An arginine set among the proline, alanines and leucines of a largely nonpolar stretch marks this site on the target, an ANTAR domain-containing protein from Rhodospirillales. The binder is a nanobody that meets the site with its CDR loops and part of its framework. All structures and outcomes here are computed predictions rather than measurements, and real binding may differ.

Target sequence: MADRPTLDQEVLHWLRRRVGELMGRTGEAAIAAAPSAARLVLLKLGMPDLDTLEAAIATRWGVSLTLGASTDTIRDIAGAIVAGMQRKAAA

Starting nanobody: QVQLVESGGGLVQPGGRLRLSCAASGFTSSIELFQWYRQSPGTERELVAAILVADGLTDYGDSVKGRFTISRDNAKTTVYLEMNSLKPEDTATYYCSAFASDGEYWGRGTQVTVSS

Here is the predicted structure of the unmutated complex.
């Protein structure tokens, strides 16, 4: 009796994979390299990586974010994506 | 039975040192991240230190950077927090957490009190 993935779960899974790919990993190894509780600063991503991630988020989810590497966890970013999508849908 | 058990807390004078341990047992999934958090009564829980299992990369809260060191053993079953140059503001309950592929786990905490 498996539940369907929620939007939150879909966004989080996509985000973890994208971040892990920026770290040089692929497939399930990319997801494992980017735990949802990790702050971006832990993952040692550079400014071009953050710019790339912001662009990918805008392309895939239609949400414009400015990422704070020393303050945001992956889980925080996923929540901001979902919240941004919900605001657009309400408008 | 998944368990995280913290130890090594206690009473210490300002400028002192402590080493906290977090023993992980019963995990059937791969652990991806270990973290230490701390909390004083009436405050929000604060990140102290993190270590990424895959790469060994580390991260520290600003207030402890340069004074605390997170590490883990080669068997990857115990995580440590070396605490140097302790200050009264480091007084808190310290919690170990593990993020595994099947979920997030927390220990019960160990008390650290820094007082003259």
């Amino acid at each position: 009796m498996a539940d369907r993935p929620t939007l939150d779960q879909e966004v989080l899974h996509w985000l973890r994979r994208r971040v892990g790919e920026l770290m040089g990993r692929t497939g399930e190894a990319a997801i494992a390299a980017a735990p949802s509780a990790a702050r971006l600063v832990l993952l040692k991503l550079g400014m071009p990586d953050l710019d790339t991630l912001e662009a990918a988020i805008a392309t895939r989810w239609g949400v414009s974010l400015t990422l704070g590497a020393s303050t945001d966890t992956i889980r925080d970013i996923a929540g901001a994506i979902v919240a941004g999508m919900q605001r657009k849908a309400a408008a | 039975q998944v368990q995280l058990v913290e130890s090594g807390g206690g009473l210490v004078q300002p400028g002192g040192r402590l080493r906290l341990s977090c023993a992980a047992s019963g995990f059937t999934s791969s652990i991806e991240l270990f973290q230490w958090y701390r909390q004083s009564p009436g405050t929000e829980r604060e990140l102290v230190a993190a270590i990424l299992v895959a790469d060994g990369l580390t991260d520290y809260g600003d207030s402890v950077k340069g004074r605390f060191t997170i590490s883990r053993d080669n068997a990857k079953t115990t995580v440590y927090l070396e605490m140097n140059s302790l200050k009264p503001e480091d007084t808190a309950t310290y919690y170990c957490s593990a993020f595994a592929s099947d979920g997030e786990y927390w220990g019960r905490g160990t008390q650290v009190t820094v007082s003259s």

Numbering is sequential along each chain, not by an antibody scheme, which makes that arginine target R39. Every mutation is in the binder and is made on the working design, the best one so far.

## Trial 1: E32->N + D59->Y

E32 in CDR1 forms a salt bridge with target R16 and rests on P35, while D59 in CDR2 pairs with target R39 and touches L42. Once these acids are replaced, binding is expected to decrease sharply relative to the starting design. The variant has no reliable pose, plausibly because it gives up charge pairing with the arginines and gets nothing in return.

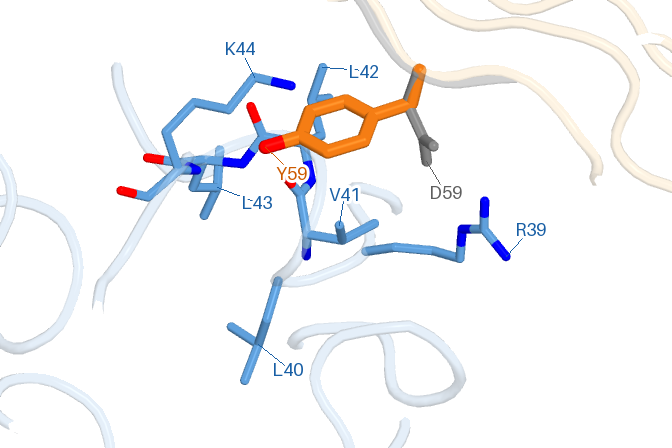
D59->Y overlaid on the earlier pose near target R39 and L42, with the old side chain gray, the new one orange and target residues blue. Here and below, any dashes link polar atoms that lie close in one sampled model; a bond that most other predictions lack is treated as absent in the text.

## Trial 2: E32->Y + D59->Y

The same acids, partners of target R16 and R39, both become tyrosine. Following these mutations, the complex is predicted to be far less stable, and its arrangement is uncertain. Tyrosine can stack against arginine, but here it seems a poor substitute for a compact carboxylate.

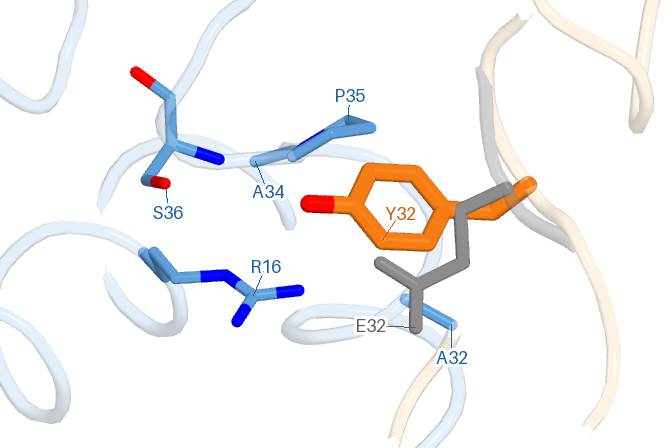
E32->Y overlaid on the earlier pose, beside target R16 and P35.

## Trial 3: Q35->L + L52->V

Q35 in CDR1 only grazes target A37, whereas L52 in CDR2 nestles among target P35, L42 and L43. This binder is predicted to bind much more weakly than the working design, and cannot be placed with confidence. Valine is a carbon shorter than leucine and may fall short of the nonpolar patch, though losing the glutamine could also matter.

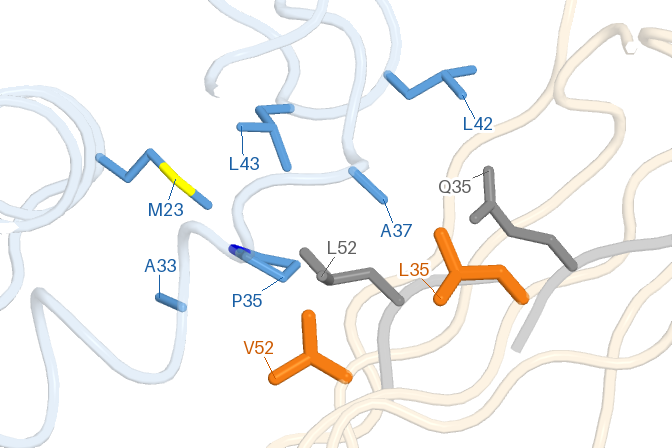
Q35->L + L52->V with target P35, A37, L42 and L43.

## Trial 4: E32->V + L52->Y

Valine replaces the acid paired with target R16, and tyrosine replaces the leucine lying against target P35, L42 and L43. With these introduced, predicted affinity falls steeply, and no dependable pose emerges. The missing charge, a ring too bulky for the leucine's space, or both may be responsible.

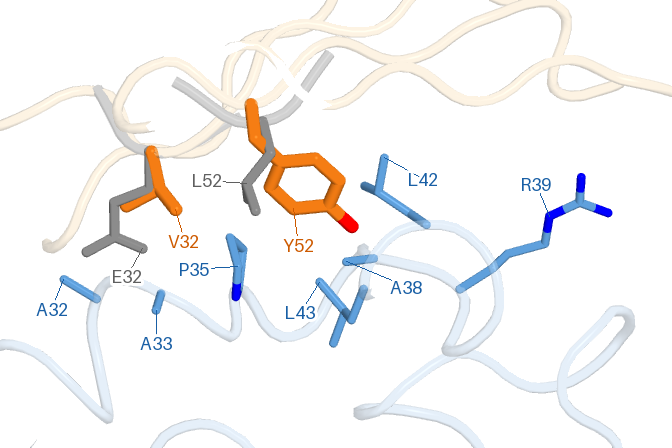
E32->V + L52->Y overlaid on the earlier pose, near target P35, L42 and L43.

## Trial 5: L57->A + F99->L

L57 in CDR2 leans on target L43 and K44, and F99 in CDR3 covers target P35 and S36. Once both are made smaller, binding is expected to decrease greatly. The new contacts are too uncertain to read, but each mutation removes nonpolar surface without adding a polar group, a likely source of the loss.

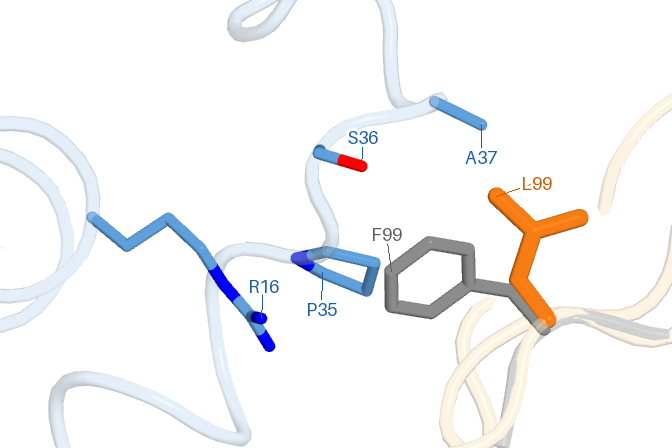
F99->L overlaid on the earlier pose, beside target P35, S36 and A37.

## Trial 6: F99->Q + D102->E

In CDR3, F99 lies over target P35 and S36, while D102 has no lasting contact. Following these mutations, the modelled complex is more stable, and the variant becomes the working design.

Q99 keeps the packing and adds hydrogen bonds to target S36 and the backbone of A37. Binder A50 also settles against target L42. Since E102 stays out of contact, the glutamine is the likelier cause, its amide satisfying loop groups that a phenyl ring cannot, but it is not tested alone.

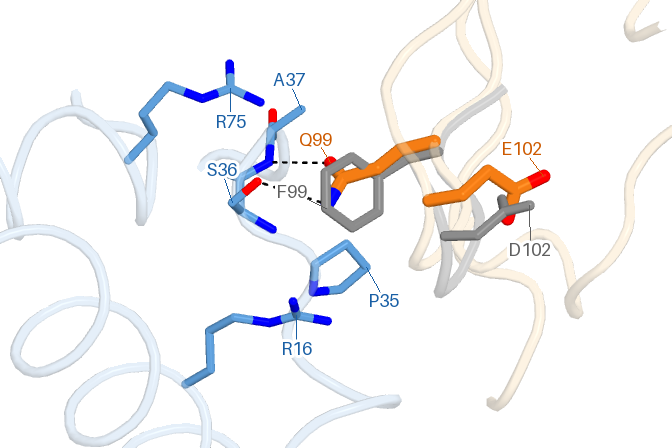
F99->Q + D102->E with target P35, S36, A37 and R75.

## Trial 7: L33->F + L57->F

L33 in CDR1 fits against target P35, A37 and A38, and L57 meets target L43 and K44. With phenylalanine at both positions, the binder is expected to bind far more weakly than the working design. It finds no convincing pose, perhaps because a rigid ring needs more room than the target's loop leaves.

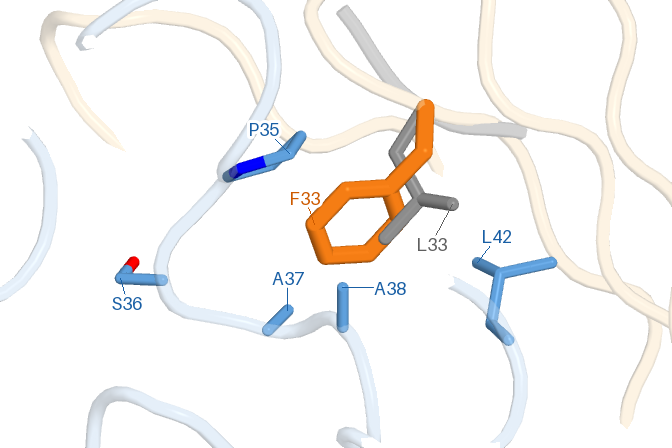
L33->F overlaid on the earlier pose, against target P35, A37 and A38.

## Trial 8: D55->Q + L57->I

In CDR2, D55 makes a salt bridge with target R25, and L57 contacts target L43 and K44. With these mutations introduced, computed affinity drops sharply and the binding mode is unresolved. Glutamine cannot supply the lost charge, and isoleucine's branch near the backbone may also disturb the loop.

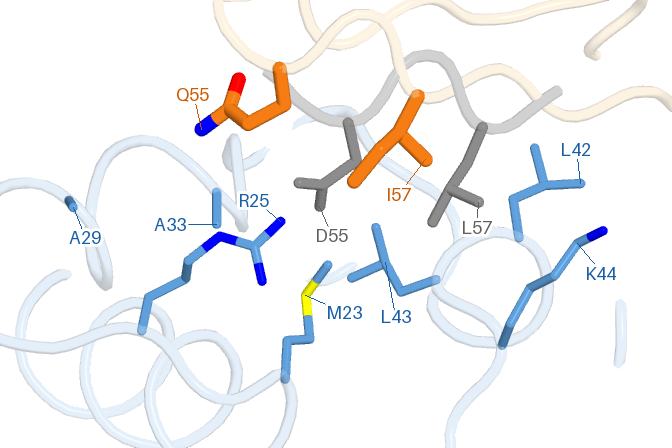
D55->Q + L57->I with target R25, L43 and K44.

## Trial 9: L33->T + T58->M

L33 sits on target P35, A37 and A38, while T58 in CDR2 has a backbone hydrogen bond to target K44. Once both are changed, binding is expected to decrease steeply, with no trustworthy pose. A backbone bond can survive a change of side chain, so suspicion falls more on the short, polar threonine facing a nonpolar surface.

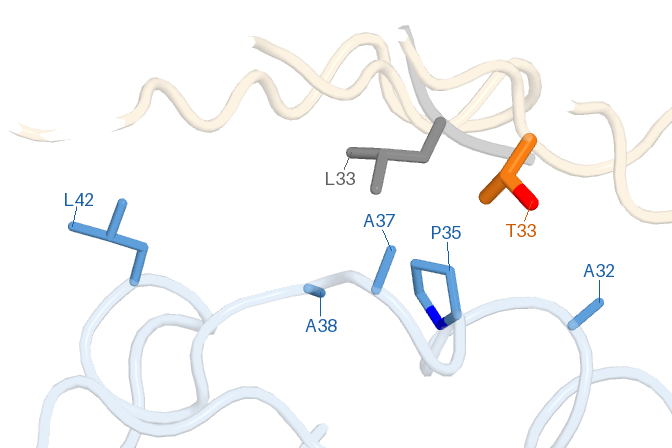
L33->T with target P35, A37 and A38.

## Trial 10: A54->I + L57->N

A54 in CDR2 makes no consistent contact, and L57 rests against target L43 and K44. Following these mutations, the complex is predicted to be more stable, and both are carried into the working design.

I54 reaches target R25 and A33. N57 hydrogen-bonds to the backbone of target L42 while touching L42 and K44, and binder Y60 regains a backbone hydrogen bond to target R39 seen in the starting design. The added packing and the well-placed amide may each contribute.

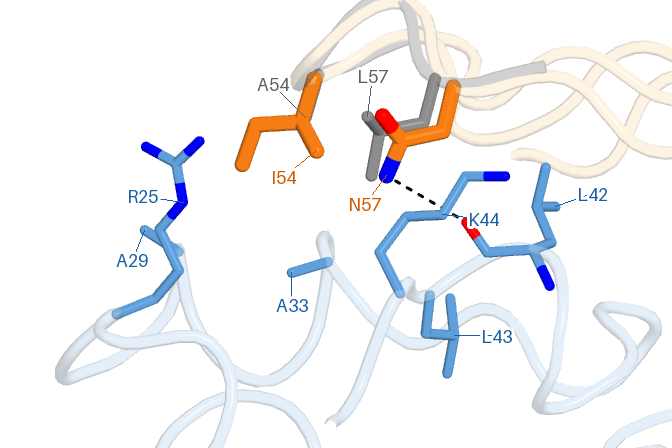
A54->I + L57->N with target R25, A33, L42 and K44.

## Trial 11: F34->Y + E104->D

F34 in CDR1 has no regular partner on the target, and E104 in CDR3 forms a salt bridge with target R75. This binder is predicted to bind about as strongly as the working design, which stays unchanged. Y34 remains out of contact and D104 keeps the bridge, although binder Q99 loses its packing against target S36. The arginine apparently accommodates either length of acid.

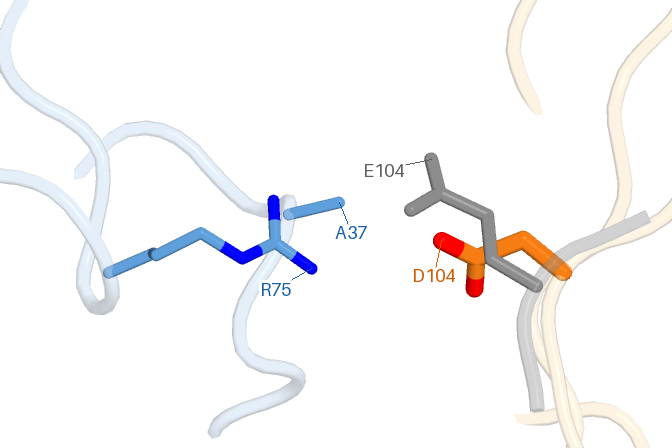
E104->D with target R75 and A37.

## Trial 12: T58->Y + Q99->L

T58 now only brushes target L42 and K44. Q99 lies against target P35 and S36, with hydrogen bonds to S36 and the backbone of S36 and A37. With these mutations introduced, predicted affinity falls.

L99 touches target P35 and A37 without hydrogen bonding, and Y58 makes a backbone bond to target K44. Binder A50 gains contact with target L42, while binder Y60 loses its bond to target R39. The missing amide at 99 is a plausible explanation, though the tyrosine may share the cost.

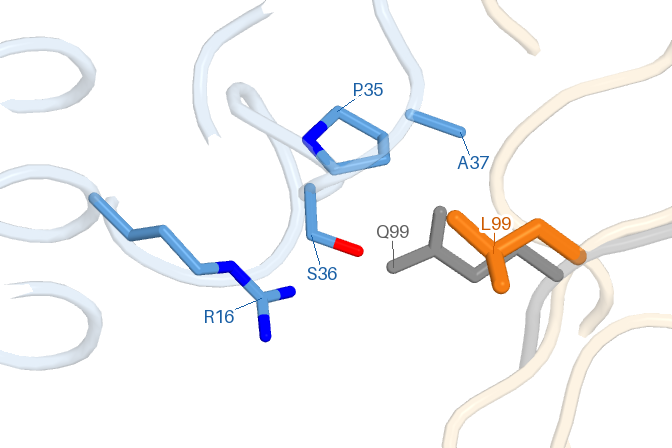
Q99->L with target P35, S36 and A37.

## Trial 13: L33->N + L52->I

These leucines both touch target P35, with L33 also meeting target A37 and A38, and L52 meeting target L42. Once they are replaced, binding is expected to decrease greatly, and the binder's placement becomes unreliable. Asparagine brings polarity to a nonpolar contact and isoleucine moves a branch point, either of which could spoil a close fit.

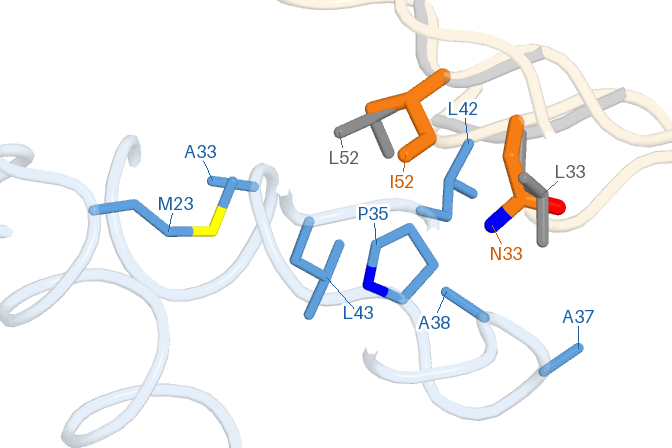
L33->N + L52->I overlaid on the earlier pose, near target P35, A38 and L42.

## Trial 14: A50->R + L52->V

A50 in CDR2 just reaches target L42, and L52 presses on target P35 and L42. Following these mutations, the computed complex is far less stable, with no well-defined pose. An arginine here may crowd and repel target R39. However, the valine also appears in the large loss of trial 3, so the charge cannot be singled out.

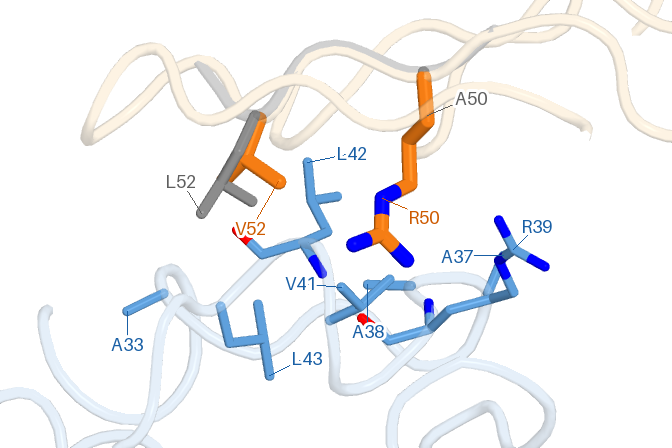
A50->R + L52->V overlaid on the earlier pose, near target R39, L42 and L43.

## Trial 15: Q35->L + D59->Y

Q35 lightly contacts target A37, and D59 holds its salt bridge to target R39 while touching L42. This binder is modelled as binding much more weakly than the working design.

L35 has no persistent contact, and Y59 lies on target V41 and L42 with the bridge gone. Binder N57 loses its packing with target L42, and binder Y60 its bond to target R39. Nonpolar contact seemingly does not repay leaving that arginine without a polar partner.

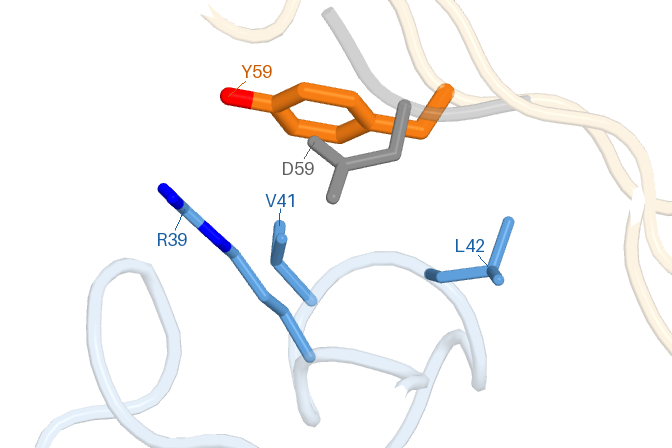
D59->Y with target R39, V41 and L42.

## Trial 16: A50->E + D59->N

A50 sits at the edge of target L42, while D59 touches that leucine and pairs with target R39. With these mutations introduced, predicted affinity rises, and the variant becomes the working design.

E50 hydrogen-bonds to the backbone of target R39 and packs against R39 and L42, while N59 rests on target V41 and L42. In the binder's framework, Y37 gains a hydrogen bond to target R39 as Y60 loses its own. The salt bridge disappears, as in trial 15, but now the arginine has new partners and an acid still nearby, which probably explains the difference.

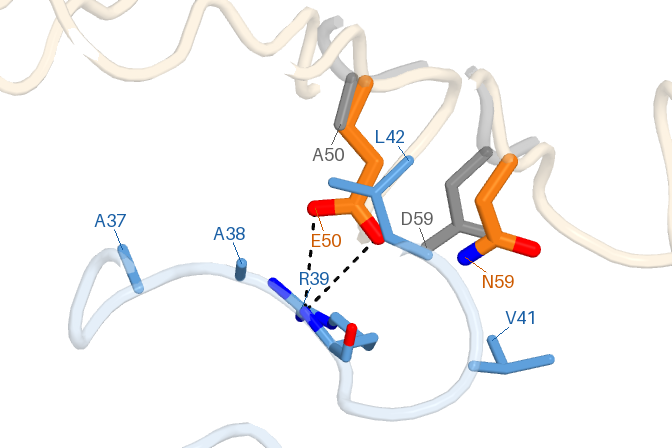
A50->E + D59->N with target R39, V41 and L42.

## Trial 17: E32->L + Q99->W

E32 pairs with target R16 and touches A32 and P35. Q99 also touches target P35 and hydrogen-bonds to S36 and A37. Once both become hydrophobic, binding is expected to decrease sharply. No credible pose remains to explain this, but losing the salt bridge and swapping an amide for a bulky ring are both likely costs.

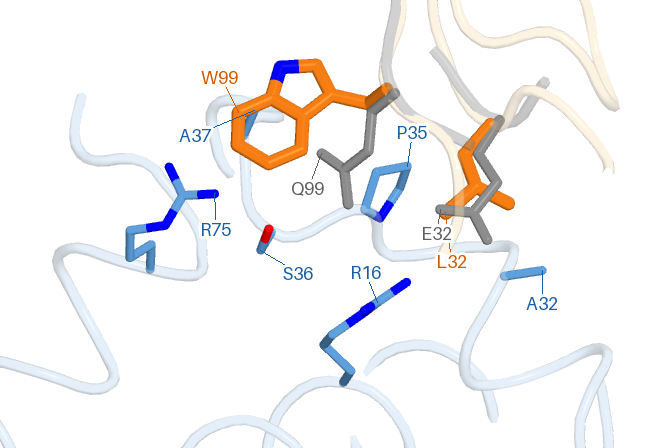
E32->L + Q99->W overlaid on the earlier pose, near target R16, P35 and S36.

## Trial 18: I54->Y + T58->G

I54 lies against target R25 and A33, and T58 has a backbone hydrogen bond to target K44. Following these mutations, the complex is predicted to be far less stable.

Y54 touches and hydrogen-bonds to target R25 but leaves A33, G58 keeps the backbone bond, and binder N57 stops packing against target L42. These modest shifts do not fully explain so large a loss. Glycine may make CDR2 too flexible.

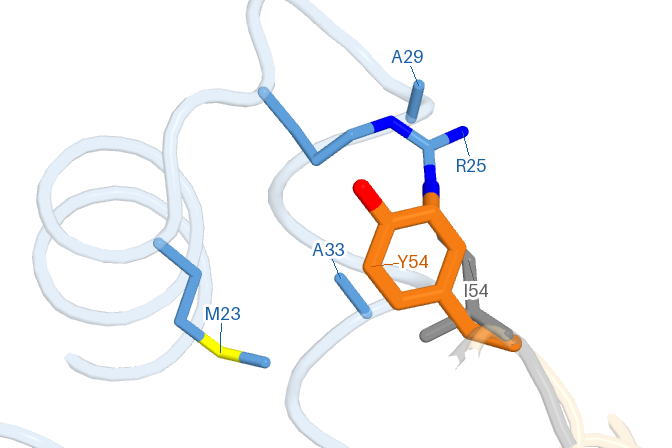
I54->Y with target R25 and A33.

## Trial 19: E32->Q + L33->F

E32 bridges to target R16 and contacts A32 and P35, while L33 covers target P35, A37 and A38. This binder is predicted to bind far more weakly than the working design, and its pose is uncertain. Glutamine keeps glutamate's shape without its charge, which may matter, but the phenylalanine also features in the loss of trial 7.

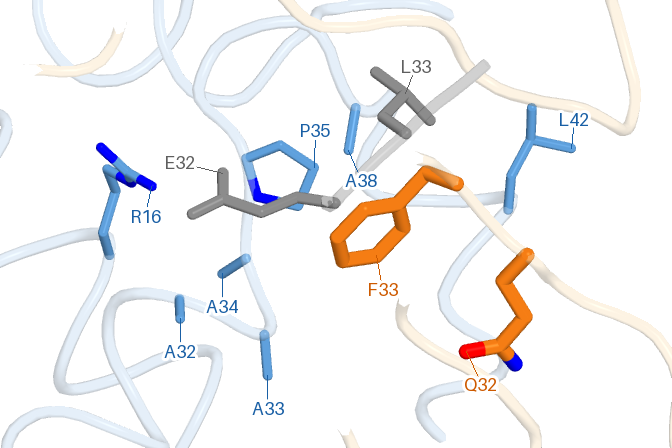
E32->Q + L33->F overlaid on the earlier pose, near target R16, P35 and A38.

## What the predictions favor

The best design overall is that of trial 16, predicted to bind far better than the start. It carries A50->E + A54->I + L57->N + D59->N + F99->Q + D102->E.

Final nanobody: QVQLVESGGGLVQPGGRLRLSCAASGFTSSIELFQWYRQSPGTERELVAEILVIDGNTNYGDSVKGRFTISRDNAKTTVYLEMNSLKPEDTATYYCSAQASEGEYWGRGTQVTVSS

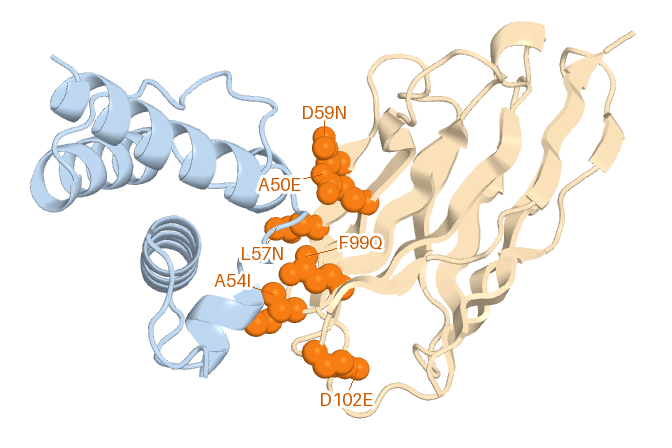
The final complex, with the target pale blue, the binder pale orange and the side chains that differ from the start as orange spheres.

The predictions favor a close-fitting nonpolar center with acids around it, though mutations come in pairs and each position's preference is an inference. Binder L33 and L52 cover target P35, A37, A38, L42 and L43, and I54 extends the packing to target R25 and A33. Binder E32, D55 and E104 pair with target R16, R25 and R75 respectively, with aspartate serving about as well at 104.

Where the target exposes its backbone, the predictions favor amides: binder Q99 at target S36 and A37, binder Q35 at target A37, and binder N57 at target L42. Target R39 appears to need polar partners, but not necessarily a salt bridge. Binder E50 and Y37 supply them, with framework L47 packed alongside.

The changes to avoid are those that accompany large predicted losses: removing the binder's charge at 32 or 55, reshaping the leucines at 33 and 52 even conservatively, or placing leucine at 35, arginine at 50 or tyrosine at 59. Leucine or tryptophan at 99 is also disfavored, as is tyrosine at 54 combined with glycine at 58.